Biochemist: Which surface of this DUF2247 domain-containing protein from Nocardia does the minibinder cover? Here are the sequences.

Target: MSDPIEHTAKFRIPASFIVDWARLTPRELHYGYTNQWISSADVVELALGSIVPSGSKMGIVEEISLLLSDELDRIPELMDQLIDRDDRVWTYLALAWVHENQEEFDDPFKTVDLIFADFGYPQDVGEFVTFMPPPPGGVPGYPGLRQRWKDYLEQNRSEFFLSRTPGARNYPREDT

Starting binder: RNPEKMTVKELFAYLNYVYELSEEELSDERKVQVIKEVVAAIARKFRMPESMEMTLFKMWLRQLGLPVPPN

Modelled complex:
């Protein structure tokens, strides 16, 4: 009988970890609470000083304003980028938590595969999912998966932590 | 072995094994069939929509340099 995968990845991410890896908007805080990634106590702790205003999409609006008449075929993609996605930060936080706490998981890569499915098969996460092919020229097997996982976390940390903390030059606590 | 009875870890190992075989070790036609069966098993384990299963199948064929069916 094949191994059933009917359960979502289920674990909590403490506020003390989150504050080192992201700055949440109010809608992202709401998503994390309603989807049970954080507790009521975590919500209070995060609200004390780590919540930022909803991210401005004015950079995208400015890019649209500069389009030439022969560049209008870029409008659909740019319009899609104006949509706020409250779940993207939680995909990143979940994957960061697993990466930093691998000893707490029987099979960290199985947990990555579950997160991939739970969040609707995001293309960037697919690069380090066990049943996805490596990207063109990518290293196959676990060594390639591990490196692309680290790369994903670094890119998303730039988006969800560094870009949301003006003047921030701190790195997360990475003991290892 | 029957892919429907394999764990995700076993399926991953099998995909990497097939990925590394030469044409002489396993013909392209046989590789396509094995990939199809393994992808179907993965899709069932993760309850993937048919469109995602087809996308995954095509991605593996491209990675292996095998002919990809048209959309």
């Amino acid at each position: 009988m094949s191994d059933p995968i009917e359960h979502t990845a289920k674990f909590r991410i403490p506020a003390s970890f989150i504050v080192d890896w992201a700055r949440l908007t109010p809608r992202e805080l709401h998503y994390g609470y309603t989807n049970q990634w954080i507790s009521s106590a975590d919500v209070v702790e995060l609200a004390l000083g780590s919540i930022v205003p909803s991210g401005s999409k004015m950079g995208i609006v400015e890019e649209i304003s500069l389009l030439l008449s022969d560049e209008l075929d870029r409008i659909p993609e740019l319009m899609d980028q104006l949509i706020d996605r409250d779940d993207r930060v939680w995909t990143y936080l979940a994957l960061a938590w697993v990466h930093e706490n691998q000893e707490e998981f029987d099979d960290p890569f199985k947990t990555v595969d579950l997160i991939f499915a739970d969040f609707g098969y995001p293309q960037d996460v697919g690069e380090f999912v066990t049943f996805m092919p490596p990207p063109p020229g990518g290293v196959p097997g676990y060594p390639g998966l591990r490196q692309r996982w680290k790369d994903y976390l670094e890119q998303n940390r730039s988006e969800f932590f560094l870009s949301r903390t003006p003047g921030a030059r701190n790195y997360p606590r990475e003991d290892t | 072995r029957n892919p429907e009875k394999m764990t995700v870890k076993e399926l991953f190992a099998y995909l990497n094994y097939v990925y590394e075989l030469s044409e002489e070790e396993l013909s392209d036609e046989r590789k396509v069939q094995v990939i199809k069966e393994v992808v179907a098993a993965i899709a069932r384990k993760f309850r993937m929509p048919e469109s995602m299963e087809m996308t995954l199948f095509k991605m593996w064929l491209r990675q292996l340099g095998l002919p990809v069916p048209p959309n």

Structural biologist: It covers a largely hydrophobic patch made of the target's loop from T130 to P134, the nearby D113, L114, F116 and Y121, and the stretch from P140 to L145. The binder has 71 residues, and all three of its helices contribute. Every structure and binding effect we discuss is computed, with none of it measured.

Biochemist: Is it true that F46V with R47N in the binder would leave predicted binding unaffected?

Structural biologist: No, predicted binding drops. F46, in helix 2, rests against the target's D113, L114 and F131, while the binder's loop residue R47 only grazes target Y121. The mutant cannot be placed reliably, so its contacts are unknown. Valine probably lacks the reach of the aromatic ring, though the two mutations aren't separated. The starting design remains the parent sequence, the best so far and the basis for each comparison.

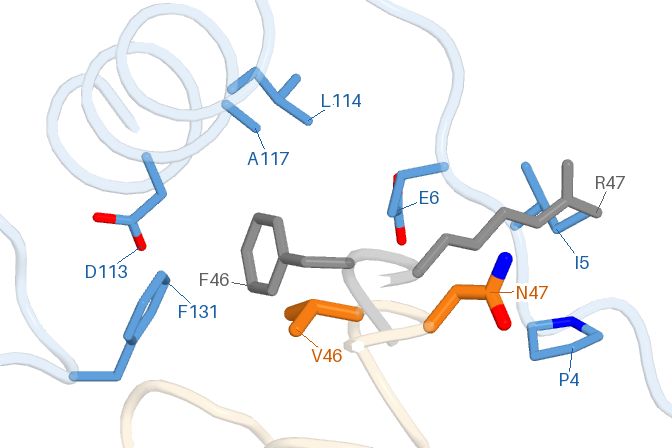
F46V and R47N near target D113, L114 and F131, with old side chains gray, new ones orange and target residues blue. Each close-up shows one of several predicted models, with close polar atoms joined by dashes; some don't hold up in repeat predictions, and the text doesn't count them.

Biochemist: Would the E4N, L56P mutant be predicted to bind less well than the parent sequence?

Structural biologist: Yes, much weaker binding is predicted. Binder E4 sits in a loop with no lasting target contact, but L56, in helix 3, lies against the target's F131 and M132. No dependable binding arrangement emerges for the mutant. Proline is the likelier culprit, since it removes leucine's hydrophobic reach and tends to break helices.

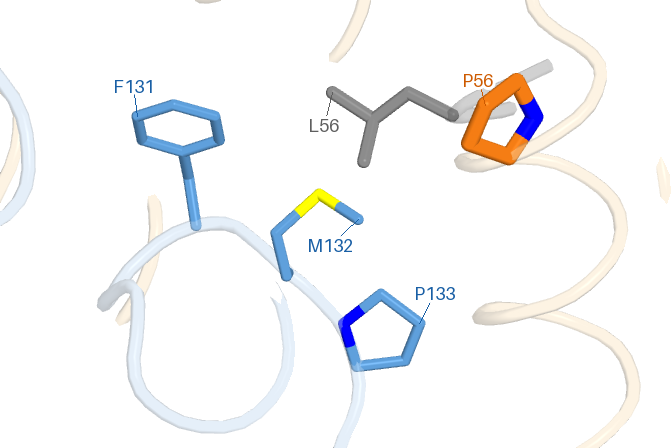
L56P overlaid on the parent's pose, beside target F131, M132 and P133.

Biochemist: For modelled binding, is Y19V with W60N an upgrade or a downgrade?

Structural biologist: A predicted downgrade. Y19, in helix 1, touches target P140. W60, in helix 3, hydrogen-bonds to the backbone of target F131 and covers F131, M132 and P133. The mutant's position is uncertain, but asparagine seems a poor substitute for a side chain that combines a hydrogen-bond donor with a broad ring. Losing the tyrosine may also matter.

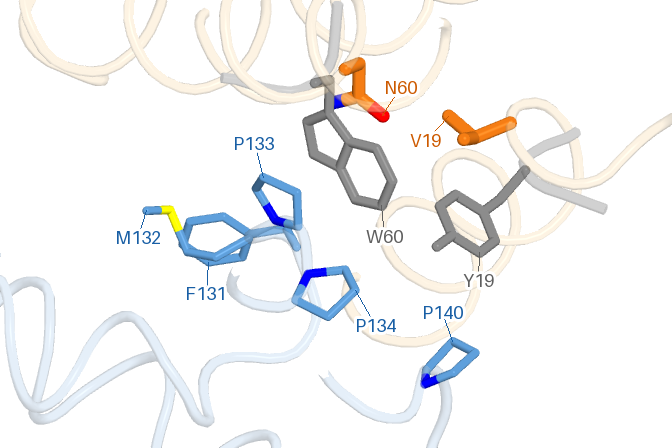
W60N and Y19V overlaid on the parent's pose, with target F131 to P134 and P140.

Biochemist: Would N16Y with L56W leave computed binding unchanged?

Structural biologist: No, binding is expected to fall. In the parent sequence, N16 of helix 1 hydrogen-bonds to the backbone of target G141, and L56 meets target F131 and M132. Both replacements are bulkier and might crowd the interface, but there is no trustworthy model of the mutant complex to show that.

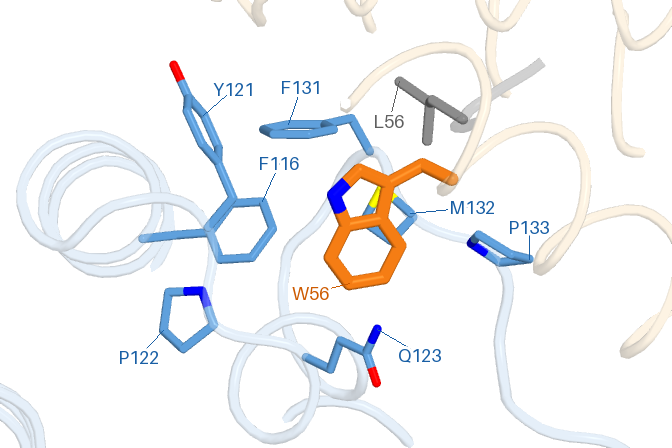
L56W with target F116, Y121, F131 and M132.

Biochemist: Is Q63Y expected to bind less well than the parent sequence?

Structural biologist: No, it is predicted to bind better. At this helix 3 position, both glutamine and tyrosine lie against the target's P133 and P134. Aromatic rings stack well on prolines, which plausibly explains the gain. Elsewhere, binder F46 picks up target A117, while binder F12 loses target G141 and L145. Q63Y joins the parent sequence.

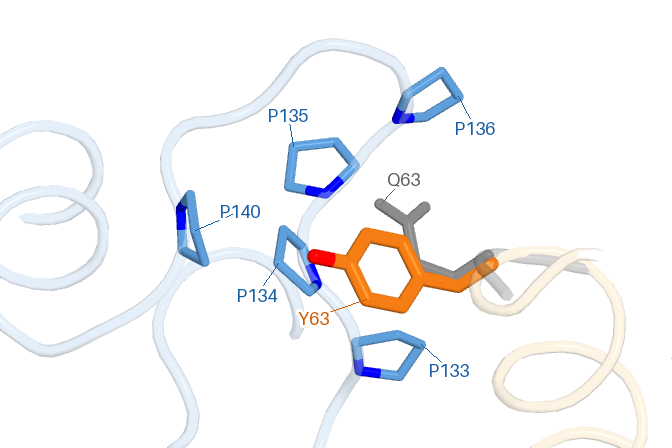
Q63Y beside the target's prolines P133 to P136 and P140.

Biochemist: Is M48W with Y63R a step up or a step down?

Structural biologist: A large step down in predicted binding. The binder's loop residue M48 nestles against target Y121 and F131, and Y63 against target P133 and P134. The mutant has no reliable placement. Tryptophan may be too bulky at 48, and arginine gives up the ring facing the prolines, so either could be responsible.

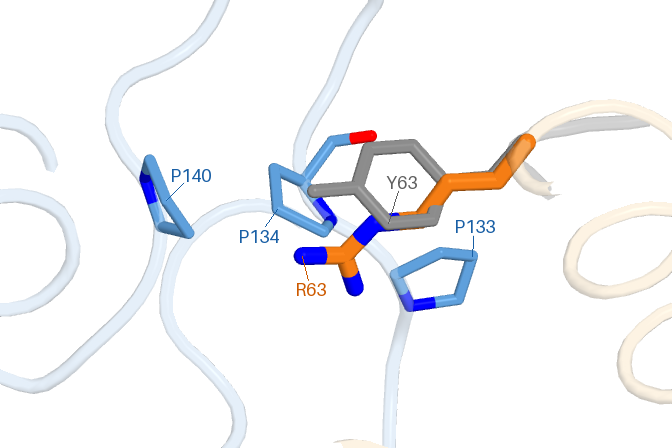
Y63R overlaid on the parent's pose, near target P133, P134 and P140.

Biochemist: Is it true that R1P with F12V would make no difference to predicted binding?

Structural biologist: No, computed binding rises greatly. Binder position 1 makes no persistent target contact as either residue. In helix 1, F12 leans on target T130, whereas V12 meets target F131. The smaller side chain may let the helix settle better against that ring, although a contribution from P1 can't be excluded. Both mutations are carried forward.

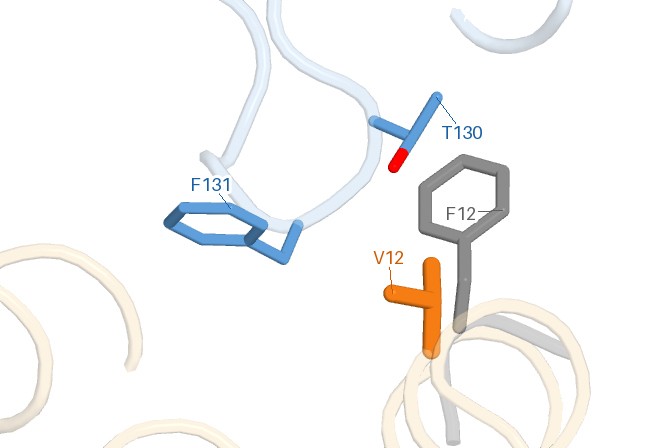
F12V beside target T130 and F131.

Biochemist: Is the K9R, M48G mutant expected to show weaker binding than the parent sequence?

Structural biologist: Yes, it is predicted to be far weaker. K9, in helix 1, only brushes target Y142, while M48 sits against target Y121 and F131. The new contacts can't be assigned with confidence. Glycine removes the side chain and loosens the loop, so I suspect position 48, although here, as with M48W, another mutation comes along.

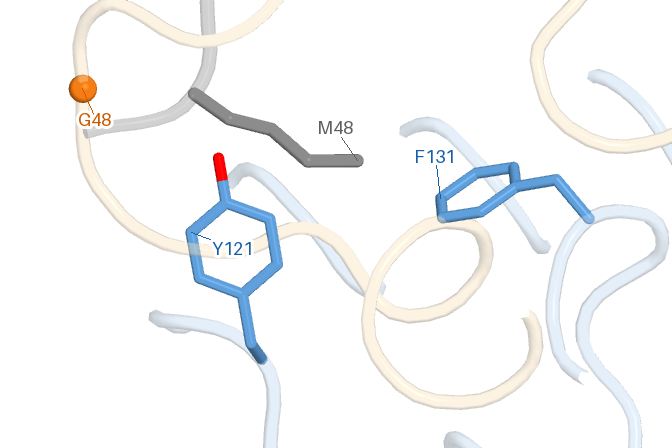
M48G overlaid on the parent's pose, with target Y121 and F131.

Biochemist: Is the I42K, M52I mutant an upgrade or a downgrade?

Structural biologist: A downgrade, as modelled. In helix 2, lysine at 42 still touches target F131, as isoleucine does, but brings a charge near that ring. In helix 3, M52 reaches target F116, Y121 and M132, whereas the shorter, branched isoleucine keeps only Y121. Binder V12 also loses target F131, and binder F46 loses target I5. A new backbone hydrogen bond from binder R47 to target Y121 apparently doesn't compensate.

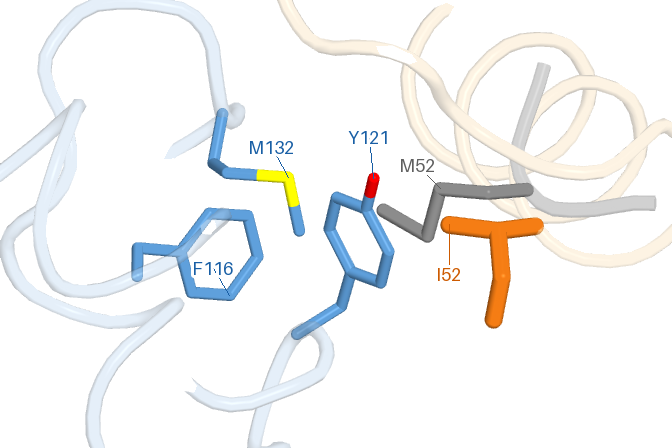
M52I with target F116, Y121 and M132.

Biochemist: Would F57Y leave modelled binding unaffected?

Structural biologist: Yes, predicted binding is essentially unaffected. Although position 57 is in helix 3, neither residue there engages the target consistently, so the added hydroxyl seems to have no partner across the interface. The parent sequence keeps F57.

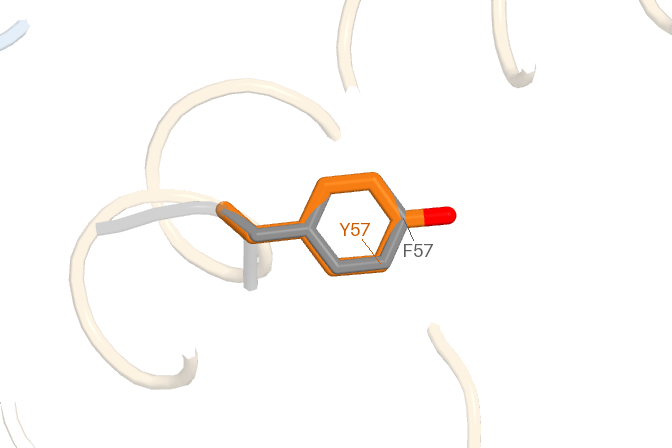
F57Y, with no target residue close enough to be drawn.

Biochemist: Would V12L be expected to bind less well than the parent sequence?

Structural biologist: No, comparable binding is expected. Both side chains contact target F131, suggesting that either aliphatic residue serves. A salt bridge appears between binder R47 and target E6 without a clear net benefit, and V12 stays.

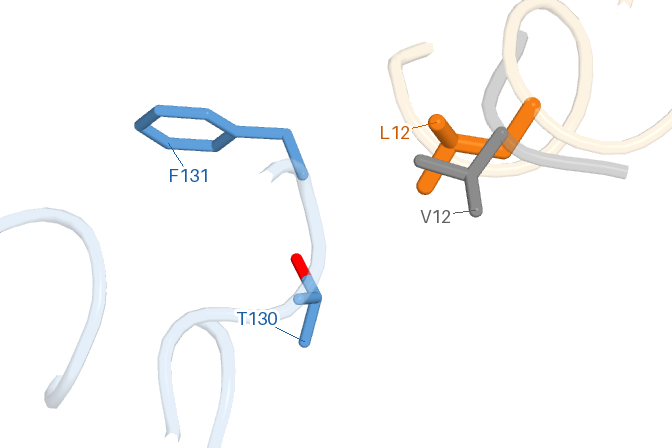
V12L beside target T130 and F131.

Biochemist: Does V12A with K45G move computed binding up or down?

Structural biologist: Down, according to the prediction. V12 sits against target F131, whereas alanine only skims T130 and F131. K45, in helix 2, lies against target I5 and shares a backbone-to-backbone hydrogen bond with it, and glycine keeps neither interaction. Binder F46 also loses target I5, and binder M52 loses target F116 and M132. Hydrogen bonds form from binder K9 to target Y142 and from the binder's R47 backbone to target Y121, but the lost packing seems to outweigh them. Neither mutation can be blamed alone.

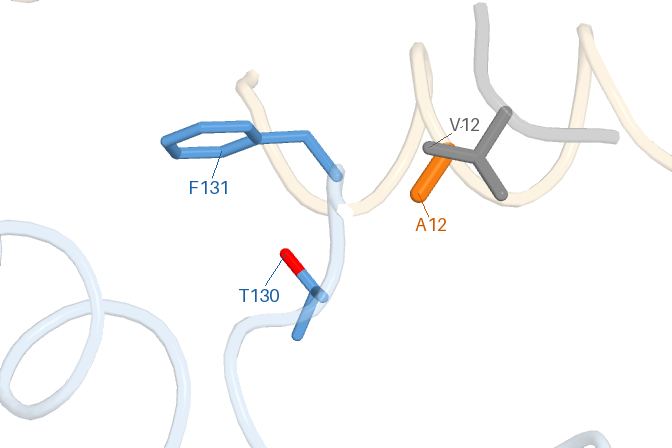
V12A beside target T130 and F131.

Biochemist: Is it true that M59G with L64F would leave predicted binding as it is?

Structural biologist: No, modelled binding improves. Both are in helix 3. M59 rests on target M132 and P133, while glycine hardly reaches P133, and position 64 has no stable target contact before or after. The contacts don't explain this gain. Both mutations enter the parent sequence.

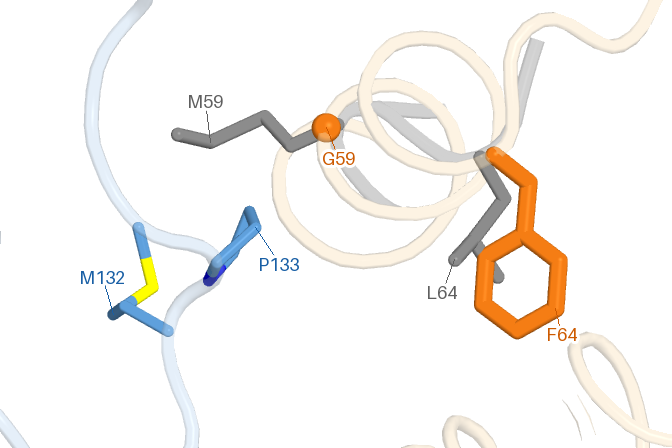
M59G and L64F with target M132 and P133.

Biochemist: Is I42Q predicted to bind less well than that parent sequence?

Structural biologist: Yes, much weaker binding is expected. Glutamine still meets target F131, as isoleucine does, but binder V12 loses F131 and binder Y63 loses target P133, while binder V8 gains target T130. A polar amide probably suits the hydrophobic cluster around F131 poorly. That fits the earlier mutant containing I42K, and here the mutation stands alone.

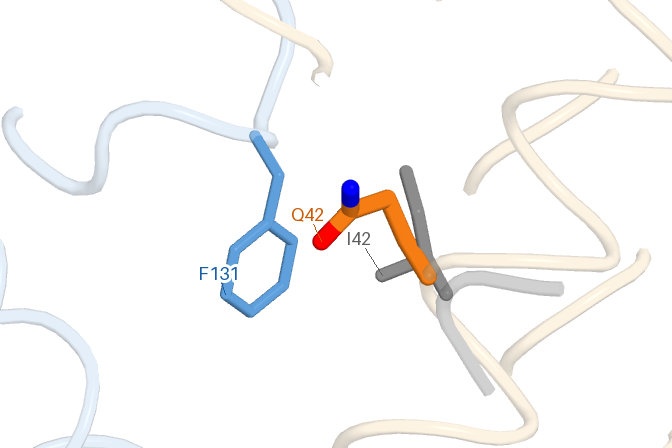
I42Q beside target F131.

Biochemist: Is K5I with L56M an upgrade or a downgrade?

Structural biologist: Neither; the prediction is a sideways move. Methionine preserves leucine's contacts with target F131 and M132, as a flexible hydrophobic residue of similar size might. The binder's loop position 5 goes from no regular contact to a faint one with target S2. Binder R47 gains target P4, and binder F46 loses target D113. Neither mutation is kept.

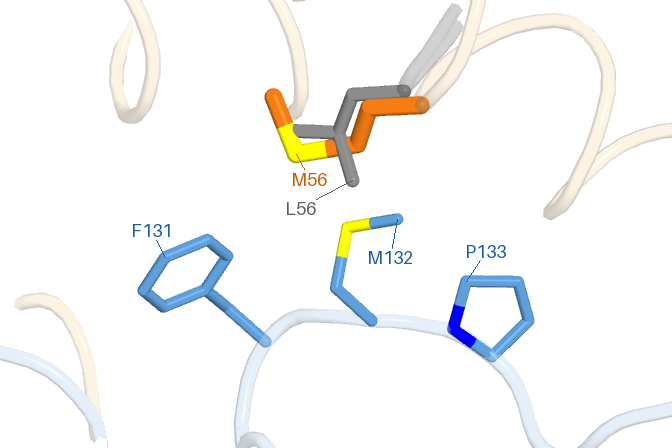
L56M with target F131, M132 and P133.

Biochemist: Would K5Y leave predicted binding unaffected?

Structural biologist: Yes, computed binding is about the same. Neither lysine nor tyrosine at this binder position holds on to the target, which probably explains the indifference. The parent sequence stays as it is.

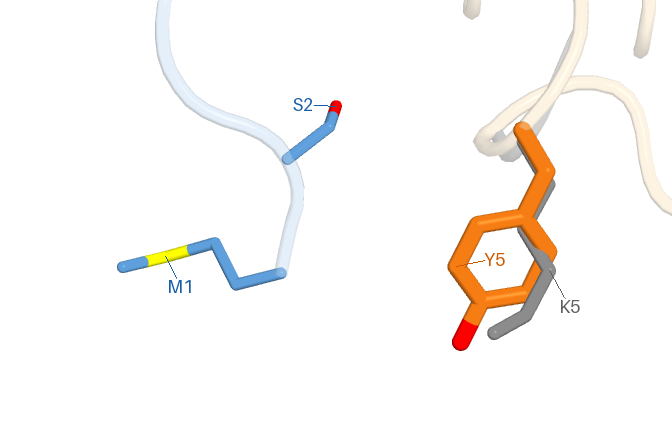
K5Y with target M1 and S2.

Biochemist: Which design comes out best overall?

Structural biologist: The one carrying R1P, F12V, M59G, Q63Y and L64F. It is predicted to bind far better than the starting design, and its interface is modelled with confidence.

Its sequence is: PNPEKMTVKELVAYLNYVYELSEEELSDERKVQVIKEVVAAIARKFRMPESMEMTLFKGWLRYFGLPVPPN

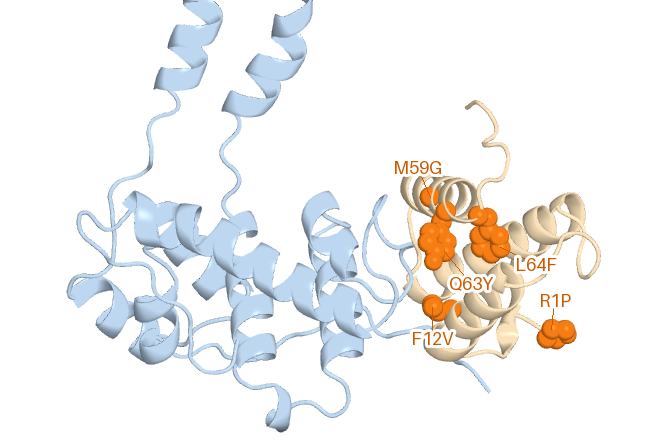
The whole final complex, with the target pale blue, the binder pale orange and the side chains that differ from the start as orange spheres.

Biochemist: So what does this target want from a binder?

Structural biologist: The predictions favor a hydrophobic enclosure around target F131, supplied by binder V8, V12, I42, F46, M48, L56 and W60. They favor valine or leucine at 12, nonpolar isoleucine at 42, and leucine or methionine at 56. An aromatic ring at 63 suits the target's P133 and P134.

With less certainty, because those mutations come in pairs, they favor keeping phenylalanine at 46, flexible methionines at 48 and 52 against target Y121, and tryptophan at 60 with its hydrogen bond to the target's backbone. At the edges of the final model, binder K45 lies against target I5, and binder K9 forms a salt bridge with target D107.

Binder positions 5 and 57 appear tolerant of the substitutions tried. The predictions argue against polar or charged residues at 42 and, more tentatively, against proline at 56, tryptophan at 48 or 56, and trimming 12, 45 or 48 down to alanine or glycine.